# Reading a nanobody interface against a Sebaldella DUF2188 protein

The target, a DUF2188 domain-containing protein from Sebaldella (possibly just one domain of it): MGINQHVILEDEEWQVKGDGNMQATKVFDSQEEAVSYAKEISTYEKSKLIIHDEDGEICKKYDYMKEPQ

The starting nanobody: QVQLVESGGGSVQAGGSLRLSCAASGRTDITVLMAWFRQAPGKERENVAVILVRIGKTYYAESVKGRFTISRDNAKNTVYLQMNSLKPEDTAVYYCAAFAVDDSGDSPSPVTLYWGQGTQVTVSS

Structure prediction before any mutation:
Amino acid sequence: MGINQHVILEDEEWQVKGDGNMQATKVFDSQEEAVSYAKEISTYEKSKLIIHDEDGEICKKYDYMKEPQ
Amino acid sequence: QVQLVESGGGSVQAGGSLRLSCAASGRTDITVLMAWFRQAPGKERENVAVILVRIGKTYYAESVKGRFTISRDNAKNTVYLQMNSLKPEDTAVYYCAAFAVDDSGDSPSPVTLYWGQGTQVTVSS
Repeated sequence: MGINQHVILEDEEWQVKGDGNMQATKVFDSQEEAVSYAKEISTYEKSKLIIHDEDGEICKKYDYMKEPQ
Repeated sequence: QVQLVESGGGSVQAGGSLRLSCAASGRTDITVLMAWFRQAPGKERENVAVILVRIGKTYYAESVKGRFTISRDNAKNTVYLQMNSLKPEDTAVYYCAAFAVDDSGDSPSPVTLYWGQGTQVTVSS
């Protein structure tokens, strides 16, 4: 099970961050771009993807820990 | 939803090279990873290489590092496996796989794995 990924708006940038990391792995102009990036990481690592809205609230979660069907 | 067709398999002497291709069609827009797996007679199917579709990062099984290269042609929706310095133990049926995530609904979907039919690679001494 890999490290969960967050998509969050900080410092006017949509950031992809792993759980426990203070620094973003990558930053984007839009949430959609950040989600596309993080989704690949979470799928490979079999981890959760936690998406935050512009207010910082969790608005969507994907759980990629299950084996593919 | 995703169709995968492998090609490029065949027989080769040890030390030789082969290049496998995997053409993807259908819902390629929801594909997040593509991979090569192989299954030798009497063994379980094992992952050989993975490529993250948008990011482009690649990962390899230890047994093939330095000899095999996975790559992707964005324009053709095609993934390749360049196999160099082939050994008899590389003999297997090679399968292309696509990991798809369809999150267009209200609830997250699980990862779906699509397989090609496989292509035989035989490496003789």

The site has two parts. A target helix presents S36, Y37, K39, E40, I41, T43 and Y44, mostly to the nanobody's CDR1 and CDR2 loops. Next to it, target Y62, Y64, P68 and Q69 meet CDR3. Residues are numbered sequentially along each chain, with no antibody scheme.

All structures and binding effects here come from a prediction model, not from laboratory experiments. Each mutant is built on the incumbent, the best design so far, and compared with it.

## 1. L52S, Y59K

L52S with Y59K — predicted call: much worse. In CDR2, L52 and Y59 both rest against target Y44. The small serine no longer reaches that ring, and the binder's V50 loses it too. The lysine keeps contact and adds a hydrogen bond to its backbone, while the binder's K57 gains a salt bridge to target E45. Those polar gains apparently cannot replace the hydrophobic cover.

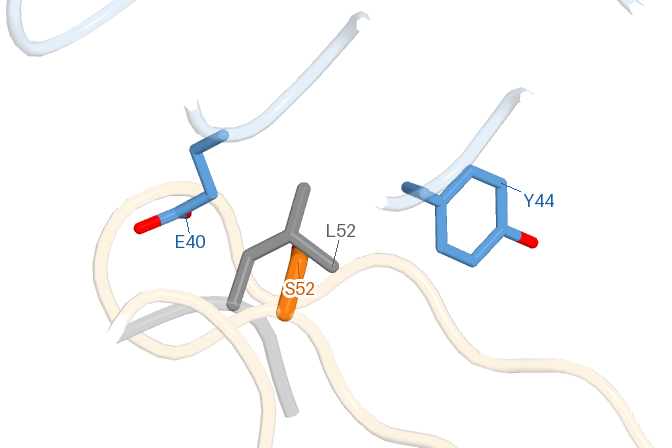
L52S beside target E40 and Y44, with the old side chain gray, the new one orange and target residues blue. These views use one predicted model apiece and draw its polar contacts as dashes; the text counts only contacts that most of the models share.

## 2. V32I, V101N, P108V

Combining V32I, V101N and P108V sharply weakens predicted binding. In the incumbent, CDR1's V32 sits against target K39, E40 and T43, while in CDR3, V101 meets K39 and Y64 and P108 meets Y62. The mutant cannot be placed reliably. Crowding at 32 or polarity at 101 could be responsible.

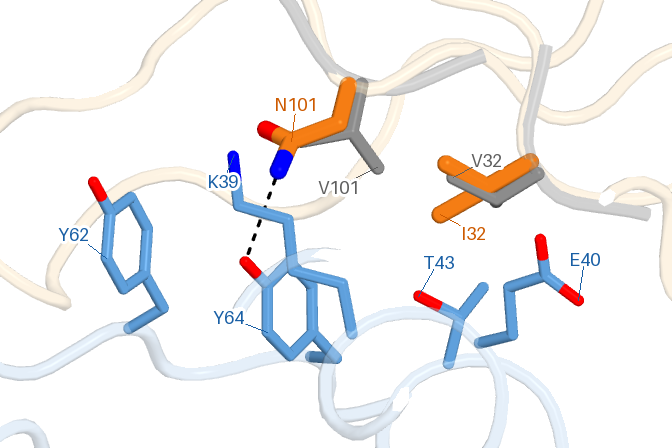
V32I and V101N with target K39, E40, T43, Y62 and Y64.

## 3. Y59K, D103P

After Y59K and D103P, predicted binding deteriorates badly. CDR3's D103 forms a salt bridge with target K39 and a hydrogen bond to Y62, and proline's side chain can do neither. The ring at binder position 59 goes too, and no trustworthy complex emerges.

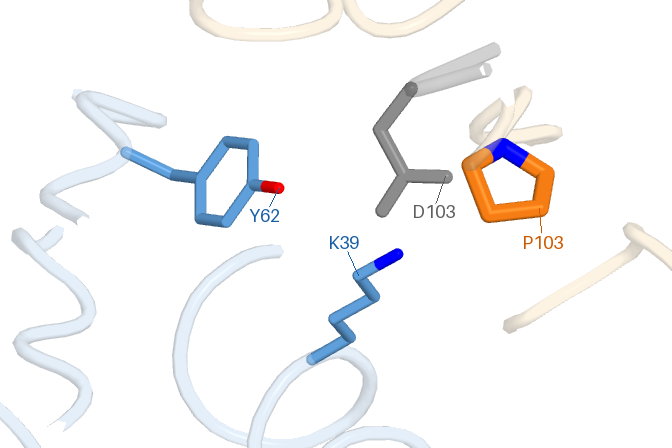
D103P near target K39 and Y62.

## 4. F99R, D103L

The modelled interaction suffers heavily with F99R and D103L. Arginine replaces a CDR3 ring that lies against target P68, and leucine removes the negative charge facing target K39. Either mismatch might matter, but the binding mode is too uncertain to tell.

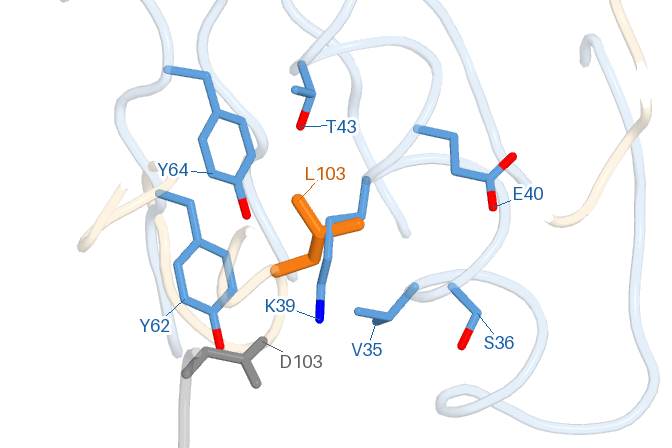
D103L overlaid on the incumbent's pose, near target K39, Y62 and Y64.

## 5. Y59L, D103E

The Y59L and D103E pair seems to hurt predicted binding a great deal, leaving no dependable placement. Glutamate keeps the charge that suits target K39 but is one carbon longer. Leucine stays hydrophobic but offers target Y44 no ring. Reach and shape may matter as much as chemical class.

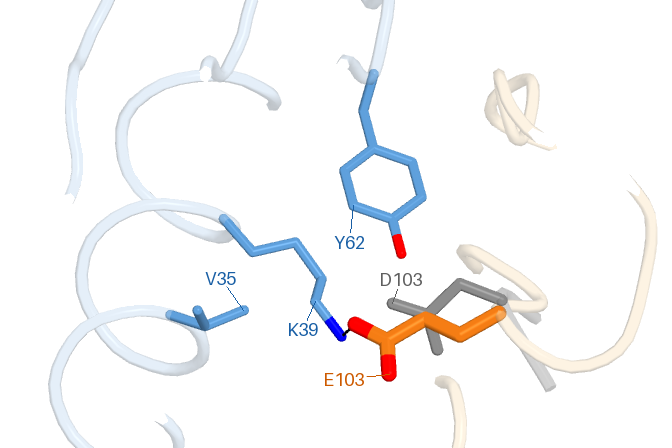
D103E with target V35, K39 and Y62.

## 6. R54K, I55Y, F99I

Now, when it comes to R54K, I55Y and F99I, predicted binding gets far worse. The backbones of CDR2's R54 and I55 hydrogen-bond to target E40, with I55's side chain against Y37 and I41. Tyrosine may be too bulky there, though F99I also removes the ring beside target P68. The model finds no convincing fit.

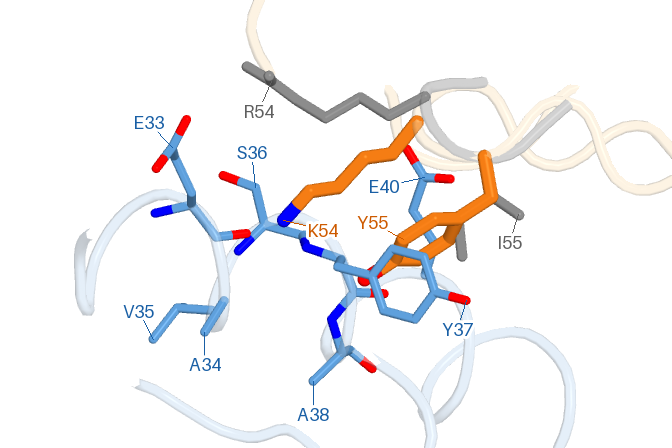
I55Y and R54K overlaid on the incumbent's pose, near target S36, Y37 and E40.

## 7. R54F, I55A, G105Y

R54F, I55A and G105Y — predicted call: better. R54's side chain meets target S36 and E40, whereas phenylalanine settles among F28, E33, S36 and Y37, a partly aromatic patch that should suit a ring. The smaller A55 gives up target I41 but still touches Y37, and both backbone bonds to E40 survive.

In CDR3, Y105 adds a bond from its backbone to target K60, while the binder's L52 slips off target Y44. F54 looks the likeliest contributor, but nothing here isolates it. All three swaps enter the incumbent.

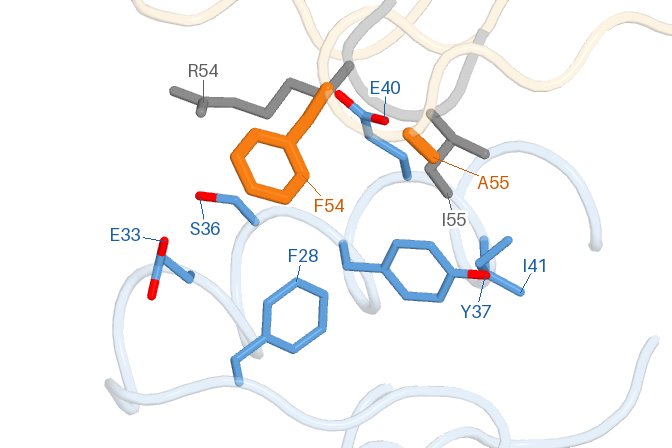
R54F and I55A with target F28, E33, S36, Y37, E40 and I41.

## 8. F99R, D106E

F99R with D106E greatly weakens computed binding. R99 trades the ring's contact with target P68 for a salt bridge to E67 and a hydrogen bond to T43's backbone. Meanwhile, the binder's L33 and V111 lose target T43, and V111 loses P68. Position 106 hardly engages the target either way, so the likely cost is arginine disturbing the nonpolar fit.

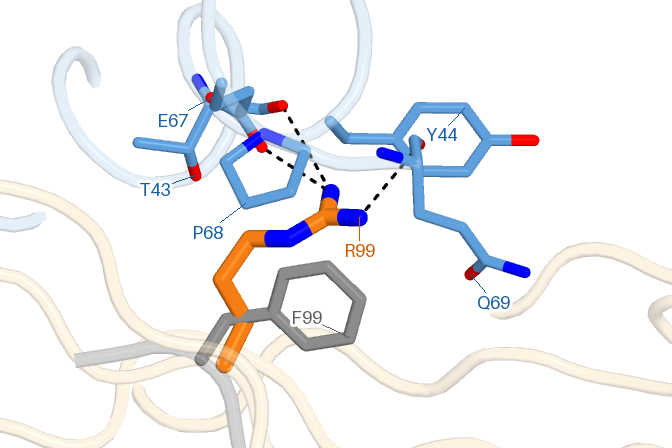
F99R among target T43, Y44, E67, P68 and Q69.

## 9. Y59T, Y105F

Following Y59T and Y105F, modelled binding deteriorates steeply. Threonine still touches target Y44 and even hydrogen-bonds to it, but has less surface to offer than a ring. F105 loses the backbone bond to target K60 and only grazes Y62. The contacts alone do not explain so large a drop.

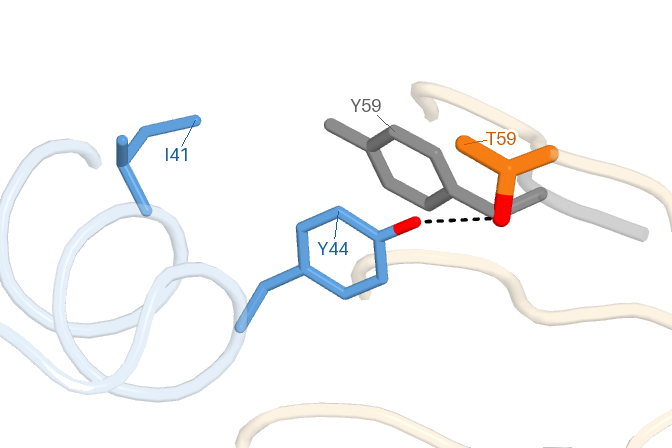
Y59T beside target I41 and Y44.

## 10. V32L, V101K

With V32L and V101K, the predicted interaction suffers severely, and no reliable arrangement is found. Both binder valines sit against target K39. Leucine needs more room, and lysine brings a positive charge toward another positive charge, so crowding and repulsion are both plausible.

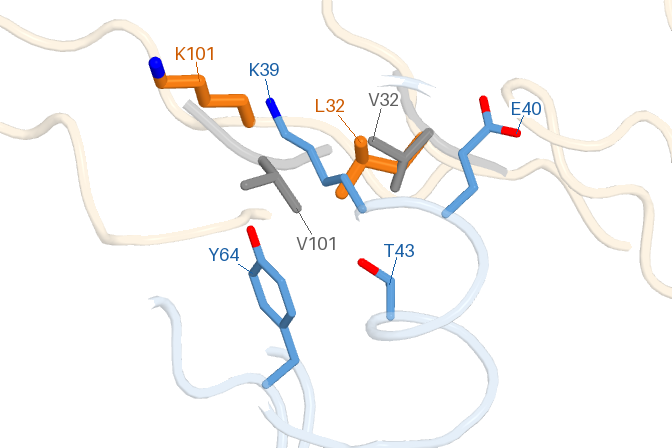
V32L and V101K overlaid on the incumbent's pose, with target K39, E40, T43 and Y64.

## 11. F54L, A55I

The F54L and A55I change seems to hurt predicted binding. Leucine keeps target S36 but loses F28, E33 and Y37. Isoleucine regains target I41 and the bonds to E40 hold, though the binder's L113 drops its backbone bond to target Q69. The pattern supports the idea that the ring at 54 is valuable.

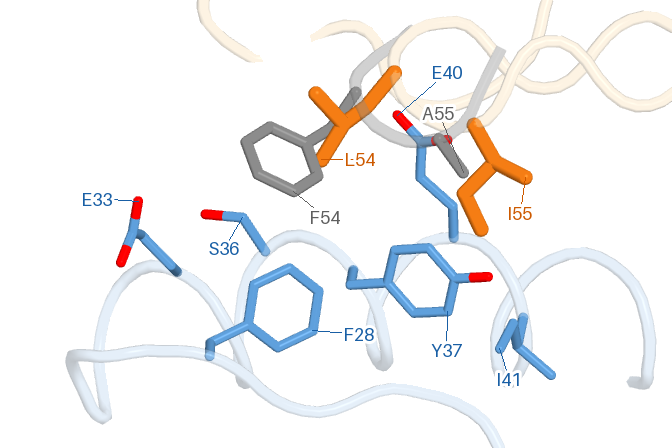
F54L and A55I with target F28, E33, S36, Y37, E40 and I41.

## 12. V50F, V53L, Y59H

As for V50F, V53L and Y59H, expected binding gets much worse, with the mutant's position unresolved. CDR2's V50 and Y59 both touch target Y44, and V53 binds E40 through its backbone. A large ring at 50 could overfill the space, while histidine makes a smaller, more polar partner for the target's tyrosine.

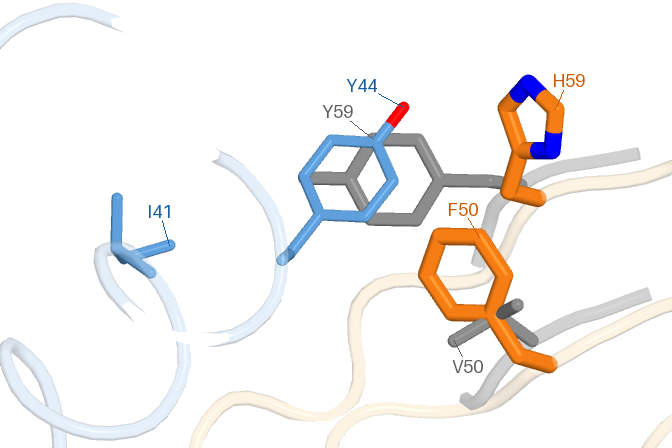
Y59H and V50F near target I41 and Y44.

## 13. V50I, V101S

V50I with V101S — predicted call: worse. Isoleucine preserves the contact with target Y44, but serine only brushes target K39 and Y64, where valine sits snugly. That lost nonpolar contact is the more evident explanation.

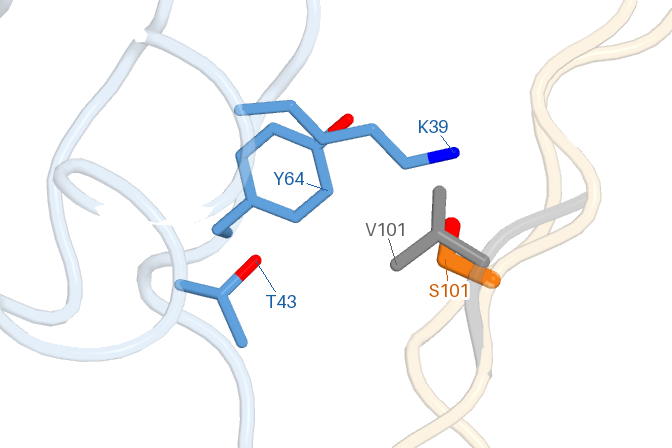
V101S with target K39, T43 and Y64.

## 14. L52M, Y59F, L113G

Together, L52M, Y59F and L113G strongly weaken predicted binding. Methionine extends position 52's reach from target E40 to I41 and Y44, and F59 stays against Y44. In CDR3, however, glycine nearly abandons target P68 and loses the backbone bond to Q69. Its flexibility may loosen this end of the interface.

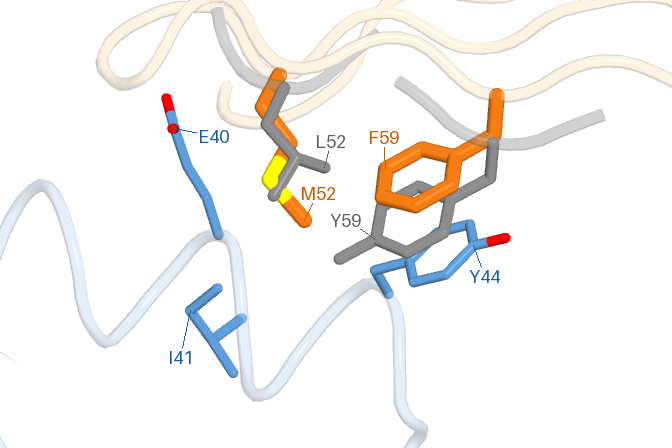
L52M and Y59F with target E40, I41 and Y44.

## 15. L33F, F99Y

After L33F and F99Y, predicted binding improves. CDR1's F33 meets target T43 and Y44 as leucine does, but with a broader, flatter surface. Y99 keeps a ring against target P68. Elsewhere, the binder's L52 regains target Y44 while L113 leaves P68. A fuller fit around Y44 is a reasonable guess, though the credit cannot be divided. Both swaps carry forward.

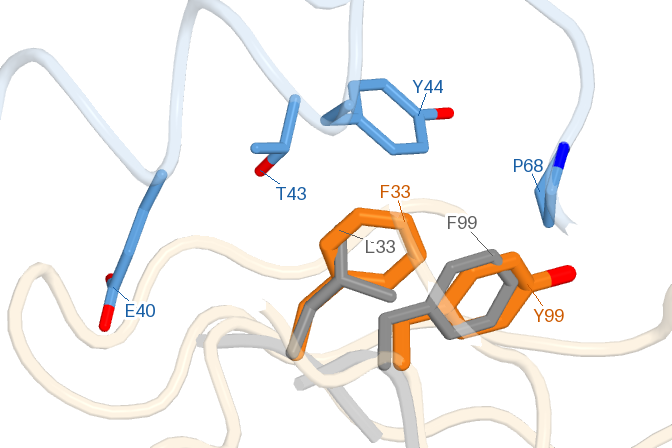
L33F and F99Y with target E40, T43, Y44 and P68.

## 16. L52D, F54S

The computed interaction suffers greatly under L52D and F54S, and no credible complex forms. Aspartate puts a negative charge beside target E40, inviting repulsion, and serine strips away the ring that meets target F28 and Y37.

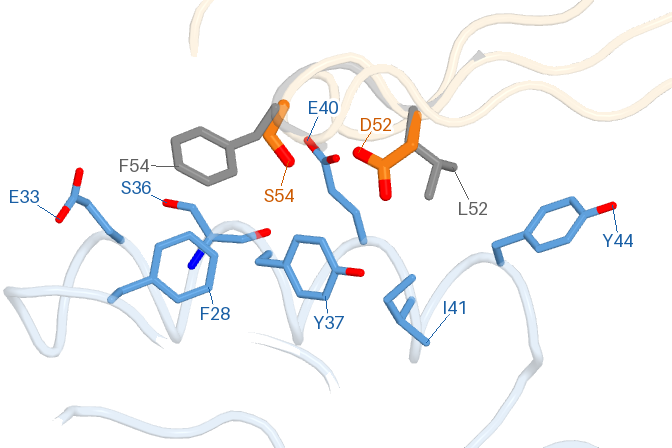
F54S and L52D overlaid on the incumbent's pose, near target F28, Y37, E40 and Y44.

## 17. V53I, Y59F, Y105N

The V53I, Y59F and Y105N combination seems to do little to predicted binding. I53 keeps the backbone bond to target E40, and F59 still lies against Y44, suggesting that the hydroxyl at 59 is dispensable. Y105 only skims target K60 in this incumbent, so asparagine has little to lose. The swaps are not kept.

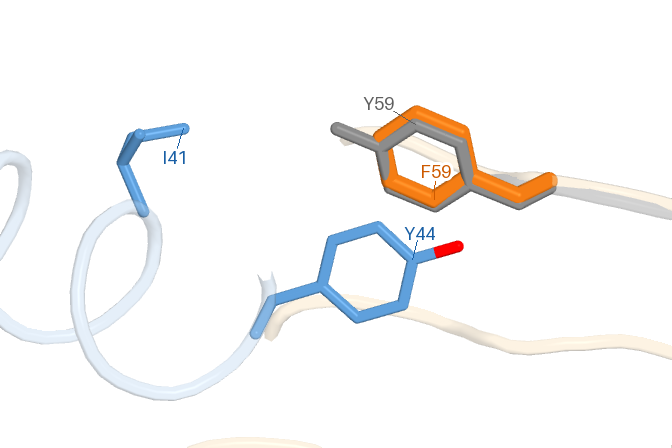
Y59F beside target I41 and Y44.

## 18. Y59S, L113Y

When it comes to Y59S and L113Y, modelled binding gets far worse. Serine exchanges ring contact with target Y44 for a hydrogen bond. Y113 reaches target P68 but forfeits the backbone bond to Q69. The binder's V32 also loses target K39, and V111 loses T43. Either swap could be unsettling the fit.

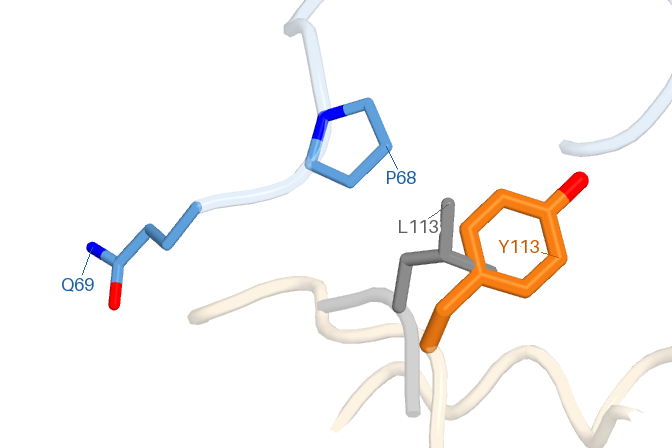
L113Y with target P68 and Q69.

## 19. P108S, L113V

P108S with L113V — predicted call: better. P108 has only a glancing contact with target Y62 in the incumbent, and serine makes no lasting contact, but its binder neighbor S107 now rests against Y62. V113 preserves the backbone bond to target Q69. Removing proline may let CDR3 settle, though the contacts say little about the gain. Both swaps are kept.

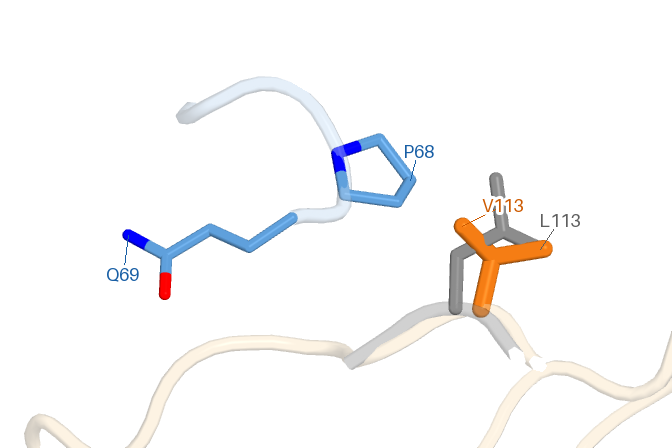
L113V with target P68 and Q69.

## What the target wants

The best design is mutant 19, which carries L33F, R54F, I55A, F99Y, G105Y, P108S and L113V. Its interface is modelled with confidence, and it is predicted to bind far better than the start.

Its sequence: QVQLVESGGGSVQAGGSLRLSCAASGRTDITVFMAWFRQAPGKERENVAVILVFAGKTYYAESVKGRFTISRDNAKNTVYLQMNSLKPEDTAVYYCAAYAVDDSYDSSSPVTVYWGQGTQVTVSS

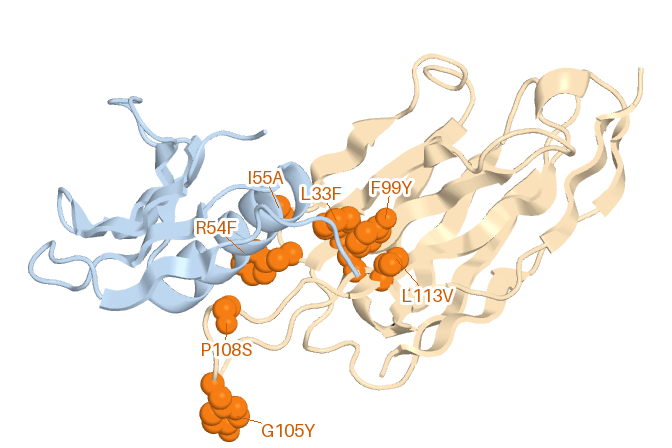
The final complex, with the target pale blue, the binder pale orange and side chains that differ from the start as orange spheres.

Every mutant combines swaps, so individual preferences are inferences. On the helix, the predictions favor hydrophobic cover for target Y44 from binder positions 33, 50, 52 and 59, with rings at 33 and 59. They favor another ring at 54, facing target F28 and Y37, with a small neighbor at 55, while the backbone of 53 to 55 holds target E40.

Around target K39, they favor compact valines at binder positions 32 and 101 and aspartate at 103. At the target's tail, they favor an aromatic residue at 99 against P68, and valines at 111 and 113 whose backbones pair with Q69.

The predictions argue against like charges near target E40 or K39, glycine or a bulky ring at binder position 113, and, most consistently, trading a close nonpolar fit for a new hydrogen bond or salt bridge.